# Designing a nanobody against acylphosphatase

The target is acylphosphatase from a Thermoanaerobaculia bacterium.

Target sequence: MKTMSYRVTGRVQGVGFRAYVVRLARECGVVGWVRNDPDGTLAAEATGTDAALLSFAAGLRMGPPGAWVETLDAFVLNEVARSPRTDFAVED

Starting nanobody, numbered sequentially: EVQLVESGGGLVQAGESLRLSCAASGSTSGIAFMGWYRQPPGKQREGVAAISIKGTPHYAESVKGRFAISKANAKNTVYLQMNSLRPEDTAVYYCKVVGGLSDYWGQGTQVTVSS

Predicted starting complex, target first:
């Protein structure tokens, strides 16, 4: 299990992206959070298996149909992770 | 790497239907999402529909209820059934495939809906 940090750029706010990410996370089996940041980007953290995190990242790059994703930046926060979270939620 | 072949575009009248297909070949085992975008004349490319490997569909609000996305996993093929077509659906339609680390785009197929 590891924890990844993500930043999504493009037309990614006001397009249903946060709700999309919550559903995506449930489908992939990751826990964590997503939020809109003041600079117009979307930020997320996810904890899961390598396979689940790859699927989660692919879903972020696709985005919901109302969005346009320019870039996805991804960083490893913890290579051996334990998360206190049991869900995936919007954080603002 | 992945190669995409789109087909099914054409000229139709308003109210008619078309079905687009996009077949992926090559290194397809890592495909996680497949979907359709469109670029109307003089406008930016916009998302239309997407489907995950598990078959969960997502639609733009403007096409919900009229378009249906589906896939045939054994063929690595995604379909877009477009019903009740309107002149505003006129666009070049692009297939997009998202793998683990890479995104792939088709070369586009023209859909023209006349009134």
């Amino acid at each position: 299990m590891k924890t990844m940090s993500y930043r999504v750029t493009g037309r990614v706010q006001g397009v249903g992206f946060r709700a999309y990410v919550v559903r995506l996370a449930r489908e992939c089996g990751v826990v964590g959070w997503v939020r809109n940041d003041p600079d117009g980007t979307l930020a997320a953290e996810a904890t899961g298996t390598d396979a689940a995190l790859l699927s989660f990242a692919a879903g972020l790059r696709m985005g919901p149909p109302g969005a346009w994703v320019e870039t996805l930046d991804a960083f490893v926060l913890n290579e051996v992770a334990r998360s206190p979270r049991t869900d995936f939620a919007v954080e603002d | 790497e992945v190669q995409l072949v789109e087909s099914g575009g054409g000229l139709v009248q308003a109210g008619e239907s078309l079905r687009l297909s996009c077949a992926a070949s090559g290194s397809t085992s890592g495909i996680a999402f497949m979907g359709w975008y469109r670029q109307p004349p003089g406008k930016q490319r916009e998302g239309v529909a997407a489907i995950s490997i598990k078959g969960t569909p997502h639609y733009a609000e403007s096409v919900k209820g009229r378009f249906a996305i589906s896939k045939a996993n054994a063929k690595n093929t995604v379909y877009l059934q477009m019903n009740s077509l309107r002149p505003e659906d006129t666009a070049v339609y692009y297939c997009k495939v998202v793998g683990g680390l890479s995104d792939y785009w088709g070369q586009g197929t023209q859909v023209t809906v006349s009134s």

All structures and outcomes here are computed predictions, and none has been checked by experiment.

## CDR3 and CDR2 at the target's helices

Q: What does L101F do in the binder's CDR3?

A: L101 only grazes target R61. The variant ranks level with the parent sequence, the best design so far, and is not kept. F101 rests against target L54, with no evident benefit.

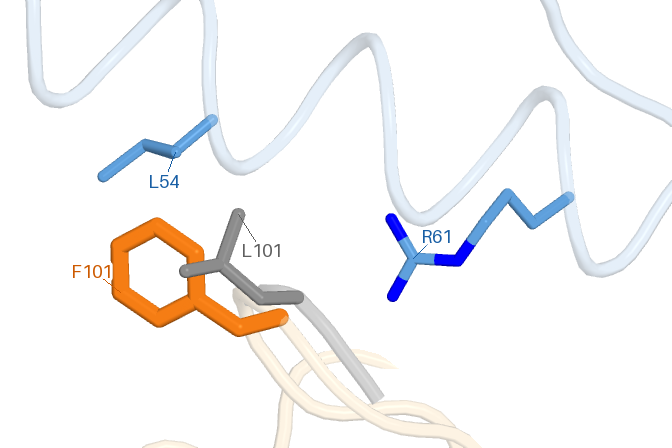
L101F near target L54 and R61, with the old side chain gray, the new one orange and target residues blue. In every panel, a dashed line is a polar contact in that particular model; only those that persist from model to model count as bonds in the text.

Q: How does S52I in CDR2 fare?

A: Binder S52 hydrogen-bonds to target E27. Predicted affinity is essentially unchanged, so the parent stays. I52 only brushes target Y20, L24 and E27. Binder I53 gains contact with target S55 while binder K54 lets go of E27, so gains and losses may cancel.

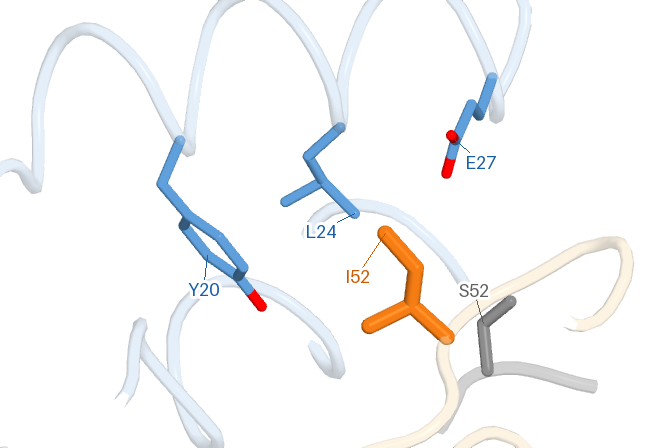
S52I with target Y20, L24 and E27.

Q: What about H58F, also in CDR2?

A: Binder H58 lies against target Y20 and P65. The mutation is predicted to improve binding and joins the parent sequence. F58 keeps these contacts and adds target R23. A less polar ring probably suits a surface formed by tyrosine, proline and the aliphatic part of arginine.

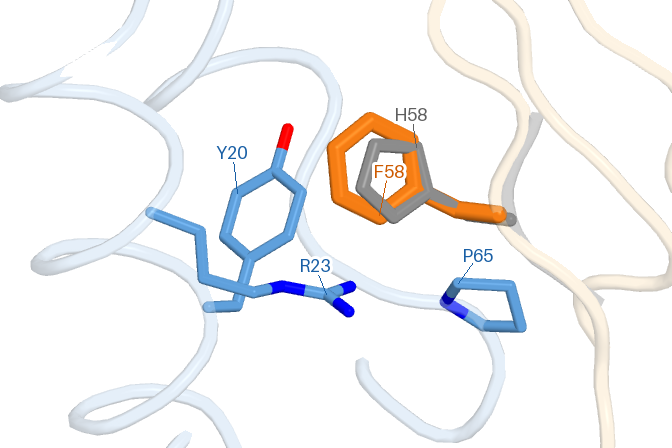
H58F with target Y20, R23 and P65.

## The CDR3 loop around target R61

Q: What happens with G100K?

A: The backbone of binder G100 hydrogen-bonds to target R61. The variant ties with the parent and is set aside. K100 retains the bond, which needs no particular side chain, although binder K96 loses its own bond to the R61 backbone.

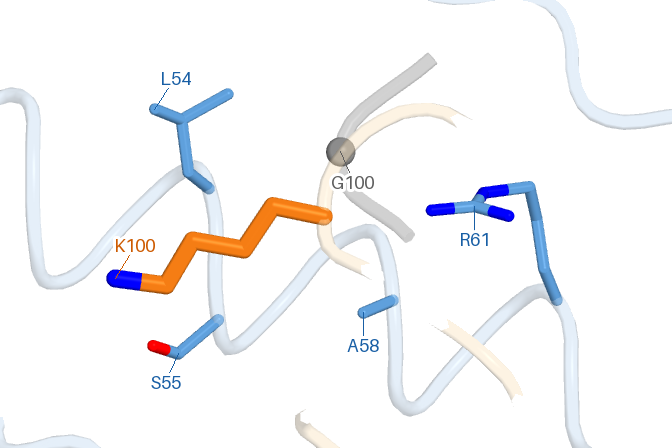
G100K with target L54, S55, A58 and R61.

Q: How does S102Q compare?

A: Binder S102 also bonds to target R61 through its backbone. The ranking hardly moves, and serine stays. Q102 makes the same bond, suggesting that the side chain matters little.

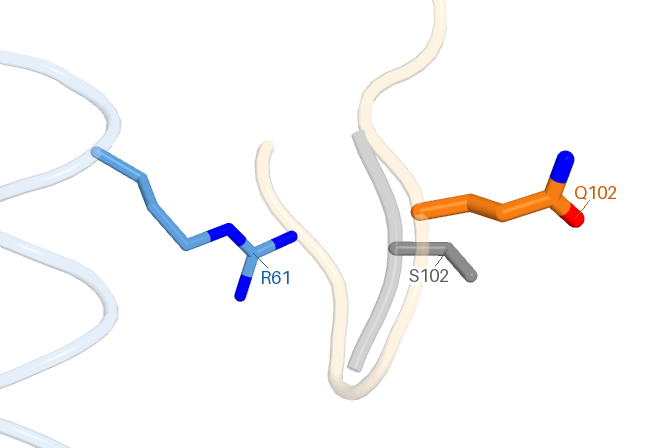
S102Q beside target R61.

Q: What does a negative charge do in L101E?

A: Binder L101 sits at the fringe of target R61. Predicted affinity holds steady, and the mutation is dropped. E101 remains just as peripheral and forms no salt bridge, so a nearby opposite charge is apparently not enough.

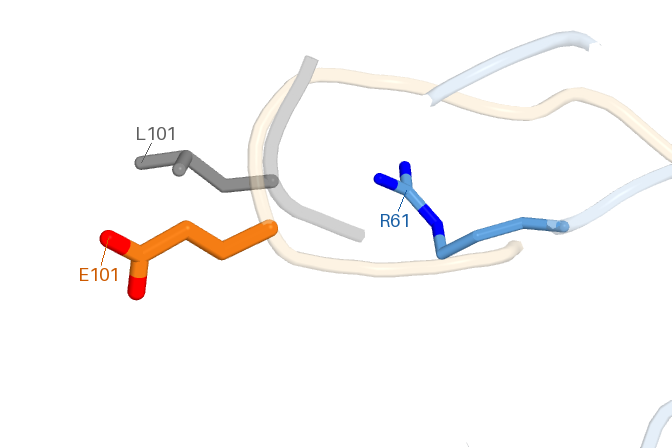
L101E beside target R61.

## The surface around target M62 and the neighboring loops

Q: What follows from G35W in CDR1?

A: Binder G35 makes only faint contact with target M62. The variant ranks far lower and is discarded. No reliable bound arrangement emerges, possibly because tryptophan cannot fit where glycine left room for the target.

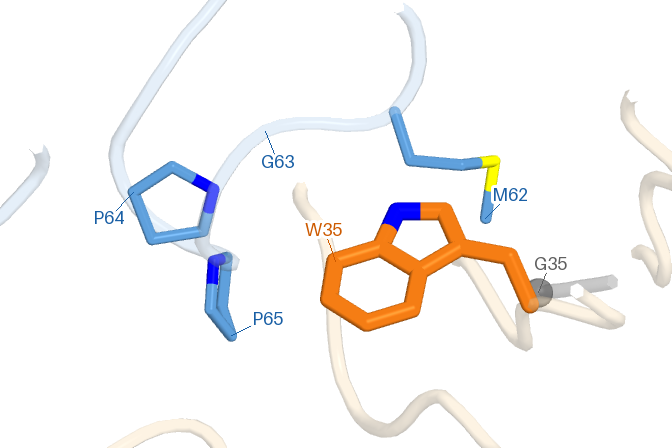
G35W with target M62, G63, P64 and P65.

Q: How do F33N, Y59H, V98I and D103F fare together?

A: Binder F33 contacts target L24, G59 and M62, and binder V98 contacts target A58, R61 and M62. The binder's Y59 skims target P65, while its D103 forms a salt bridge with R61.

Predicted affinity decreases sharply, so the parent stands. The complex is too uncertain to read. Losing a hydrophobic ring and a charge pair could both hurt, but no single mutation can be blamed.

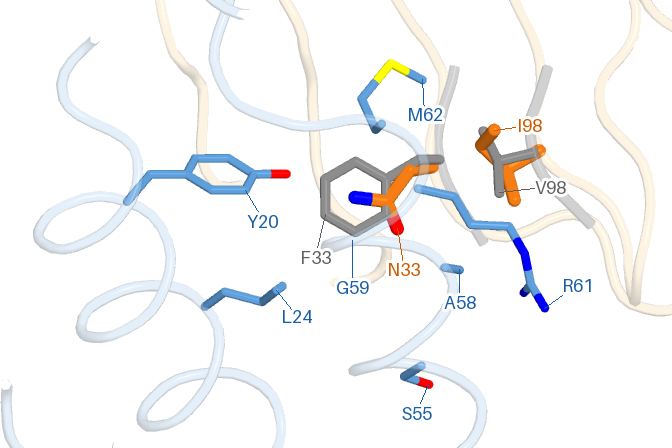
F33N and V98I with target residues including L24, A58, R61 and M62.

Q: What about I53L, K54N, K96A and S102D together?

A: In the binder's CDR2, I53 grazes target E27, while K54 rests on it and bonds to its backbone. In CDR3, K96 bonds to the backbone of target R61 and touches M62, and S102's backbone bonds to R61.

The variant comes out behind in the prediction and is not kept. Its placement on the target is uncertain. Removing both lysines may cost useful contacts, though the mutations cannot be separated.

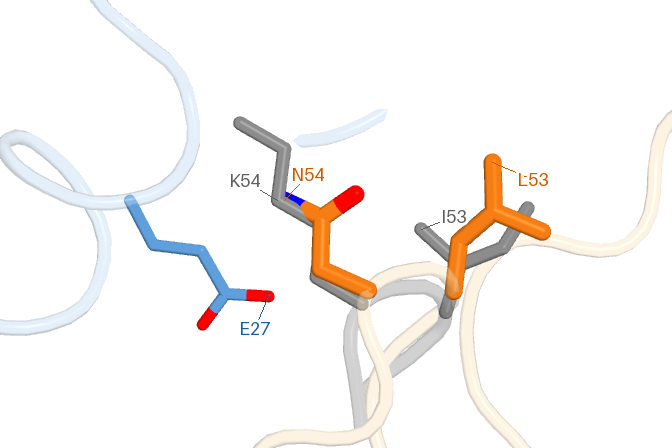
K54N and I53L near target E27.

Q: What does removing a side chain do in S102G?

A: Binder S102 meets target R61 through a backbone hydrogen bond. The variant ranks about the same, leaving the parent in place. That bond disappears, as does the one from binder G100 to R61, so these backbone bonds seem dispensable.

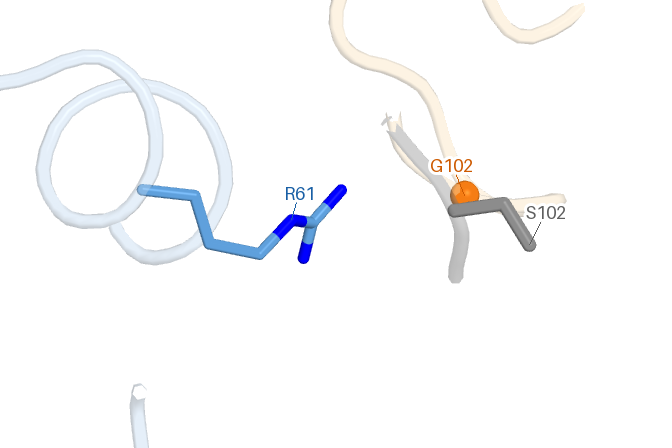
S102G beside target R61.

Q: How does lengthening an acidic side chain with D103E work out?

A: Binder D103 pairs with target R61. Predicted affinity increases, and E103 is carried forward. The salt bridge persists, while the backbones of binder G99 and G100 release R61. Binder G47 gains a backbone hydrogen bond with target P65, and binder L101 reaches target L72. The longer side chain may preserve the charge pair while letting the nanobody settle differently.

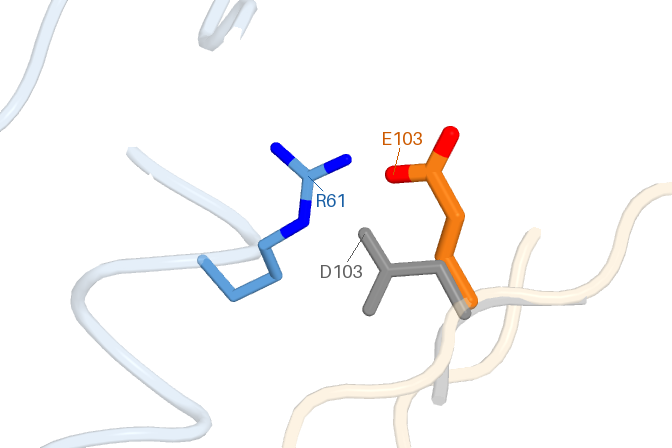
D103E with target R61.

Q: What happens with F33L and M34V in CDR1?

A: Binder F33 covers target L24, A58, G59 and M62, which binder M34 only just reaches. The pair is predicted to impair binding severely and is discarded. No dependable docking emerges. Leucine may fit this surface poorly, or valine may disturb the nanobody's core, where position 34 usually points.

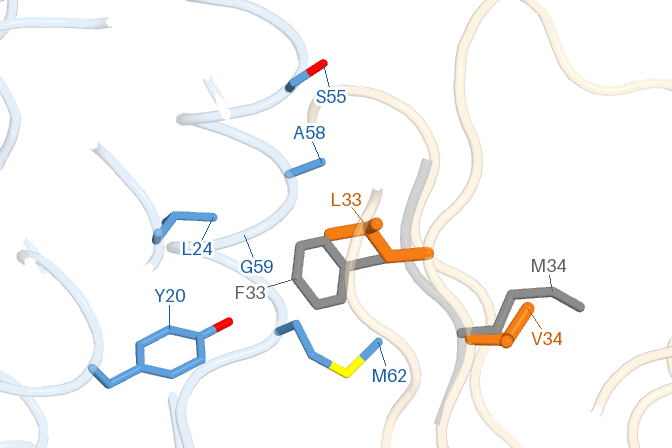
F33L and M34V with target residues including L24, A58, G59 and M62.

## The rim of the site, from target E27 to L72

Q: What comes of combining A32K, S52I, G99E and L101F?

A: Binder A32 grazes target A58, and binder S52 bonds to target E27. In CDR3, G99 has no stable contact and L101 lies on target L72.

This variant ranks higher and becomes the parent sequence. I52 now sits against target Y20 and E27, and F101 spreads over target A57, L72 and A74. K32 and E99 make no lasting contact. Binder I53 gains target C28, while binder Y37 and A50 lose M62.

Broader hydrophobic contact is a plausible cause, but no mutation can take the credit. S52I and L101F were each neutral alone in the starting design, so context may matter.

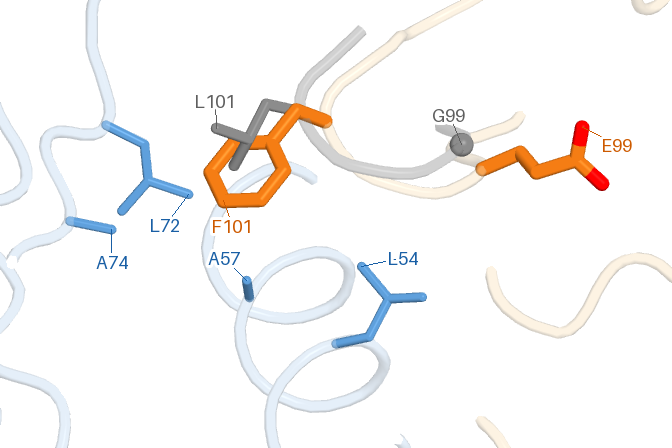
L101F and G99E with target L54, A57, L72 and A74.

Q: How does the pair T56S and G100N do?

A: In CDR2, T56 touches target R23 and hydrogen-bonds to target E27. Binder G100 lies loosely by target L54 and A58. The variant ranks lower and is dropped. S56 bonds to both R23 and E27, but binder Y37 and W105 lose target W68, and binder V98 loses R61. The lost packing may outweigh the added bonds, and either mutation could be responsible.

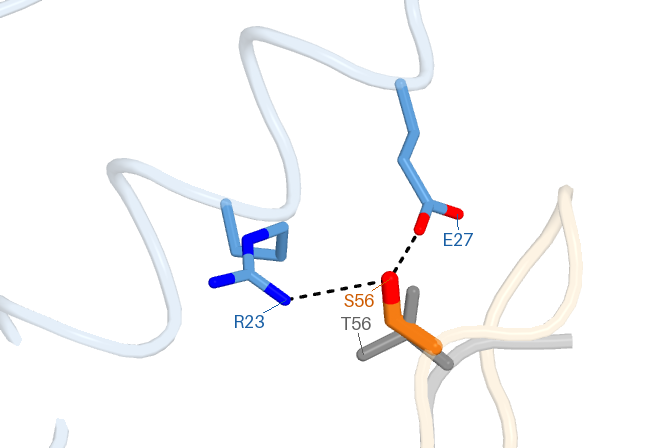
T56S with target R23 and E27.

Q: What is the effect of P57T in CDR2?

A: Binder P57 has no consistent contact with the target. The variant comes out ahead in the prediction, and T57 enters the parent sequence. It makes no stable contact either, so contacts do not explain the result. Replacing proline may relax the backbone between binder T56 and F58.

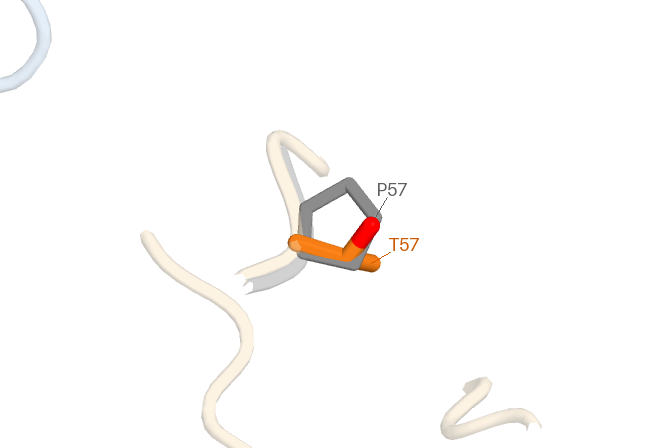
P57T, with no target residue close enough to be drawn.

Q: Next door, what does T56N do?

A: Binder T56 hydrogen-bonds to target E27. Predicted affinity decreases, so threonine stays. N56 bonds to target R23 as well as E27 and rests against E27, which leaves the decline unexplained by contacts. Threonine's branched side chain may support the loop better than asparagine or serine.

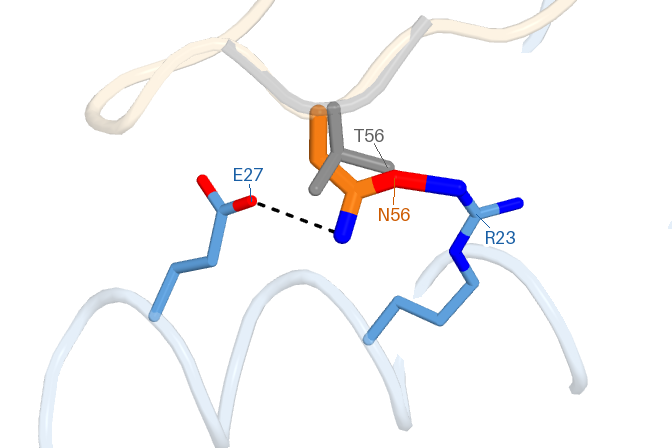
T56N with target R23 and E27.

## Packing against target A58, M62 and P65

Q: How does V98L in CDR3 compare?

A: Binder V98 sits against target A58 and M62. The prediction shows no real difference, and valine is retained. L98 keeps only M62, while binder F101 picks up A58. Other contacts come and go across the interface, suggesting a rearrangement without net gain.

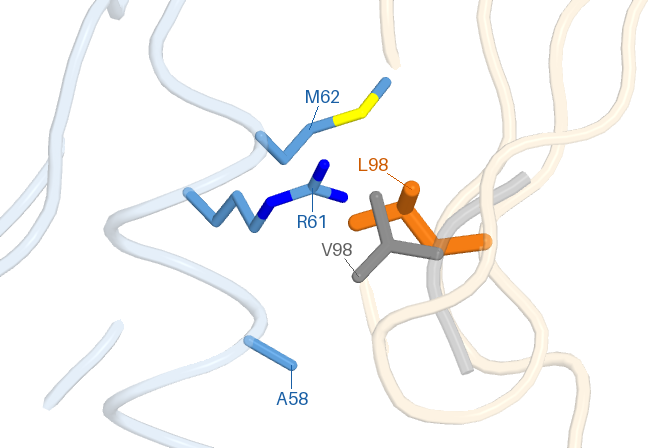
V98L with target A58, R61 and M62.

Q: What do F33I and F101Y do together?

A: Binder F33 contacts target L24, S55, A58 and G59, while binder F101 only skims target L54 in this parent. The pair is predicted to improve binding, and both are kept.

I33 fits against target A58, G59 and M62, and Y101 covers target L54, A57, L72 and A74. Binder Y37 regains its bond to the M62 backbone, and binder I53 engages target E27 and S55. The smaller residue at 33 may let CDR3 seat more closely, though neither mutation is tried alone. Position 33 evidently does not need a ring in this setting.

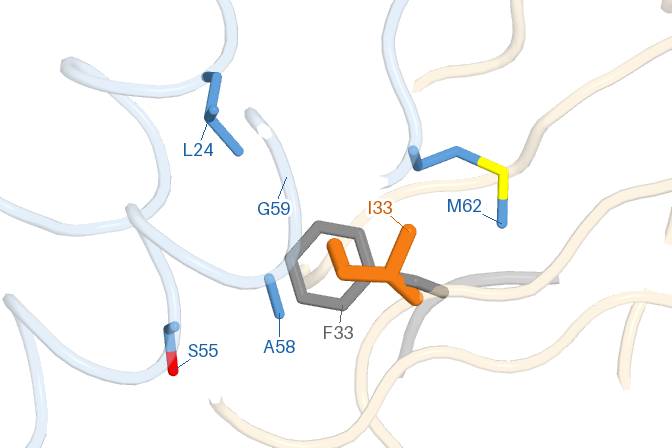
F33I with target L24, S55, A58, G59 and M62.

Q: What does adding a hydroxyl with F58Y change?

A: Binder F58 lies against target Y20, R23 and P65. The variant ranks on a par with the parent and is not adopted. Y58 keeps Y20 and P65 but loses R23, and binder T56 loses its backbone bond to target E27. The hydroxyl appears to add nothing.

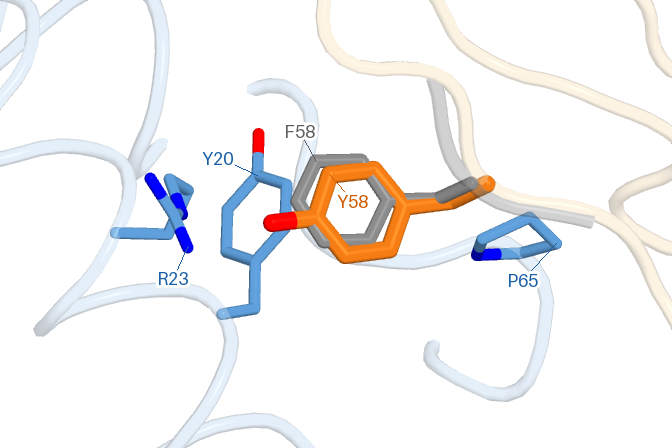
F58Y with target Y20, R23 and P65.

## The complete interface

The best design carries A32K, F33I, S52I, P57T, H58F, G99E, L101Y and D103E. It ranks far higher than the starting nanobody, and its interface is predicted with confidence.

Final sequence: EVQLVESGGGLVQAGESLRLSCAASGSTSGIKIMGWYRQPPGKQREGVAAIIIKGTTFYAESVKGRFAISKANAKNTVYLQMNSLRPEDTAVYYCKVVEGYSEYWGQGTQVTVSS

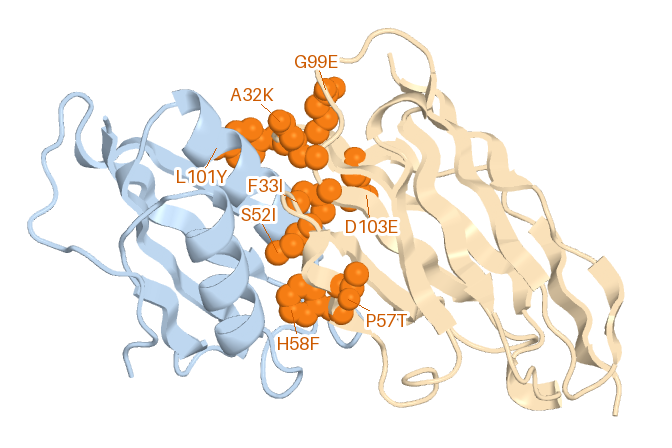
The final complex, with the target pale blue, the binder pale orange and side chains that differ from the start as orange spheres.

## What this target wants from a binder

The predictions favor hydrophobic cover for the helical surface at target A58, G59 and M62, supplied by binder I33 and V98, with leucine also tolerated at 98. Framework residues Y37, R45 and W105 meet target W68, and Y37 also holds M62.

On one flank, the predictions favor phenylalanine or tyrosine over histidine at binder 58, against target Y20 and P65. Binder I52 adds nonpolar contact nearby, while the backbones of binder I53, K54 and T56 bond to target E27. Threonine is favored at both 56 and 57. On the other flank, an aromatic residue at binder 101 covers target L54, A57, L72 and A74, although it comes out ahead only alongside other mutations.

At target R61, the predictions favor a salt bridge from binder 103, with glutamate ahead of aspartate, and binder K96 bonds to the R61 backbone. Binder 102 tolerates different side chains.

The predictions argue against tryptophan at binder 35 and asparagine at 56. They also suggest caution with a polar residue at 33, with F33L paired with M34V, and with removing K54, K96 or the acid at 103, though these are tried only in combinations. Added hydrogen bonds alone are a poor guide to predicted affinity at this site.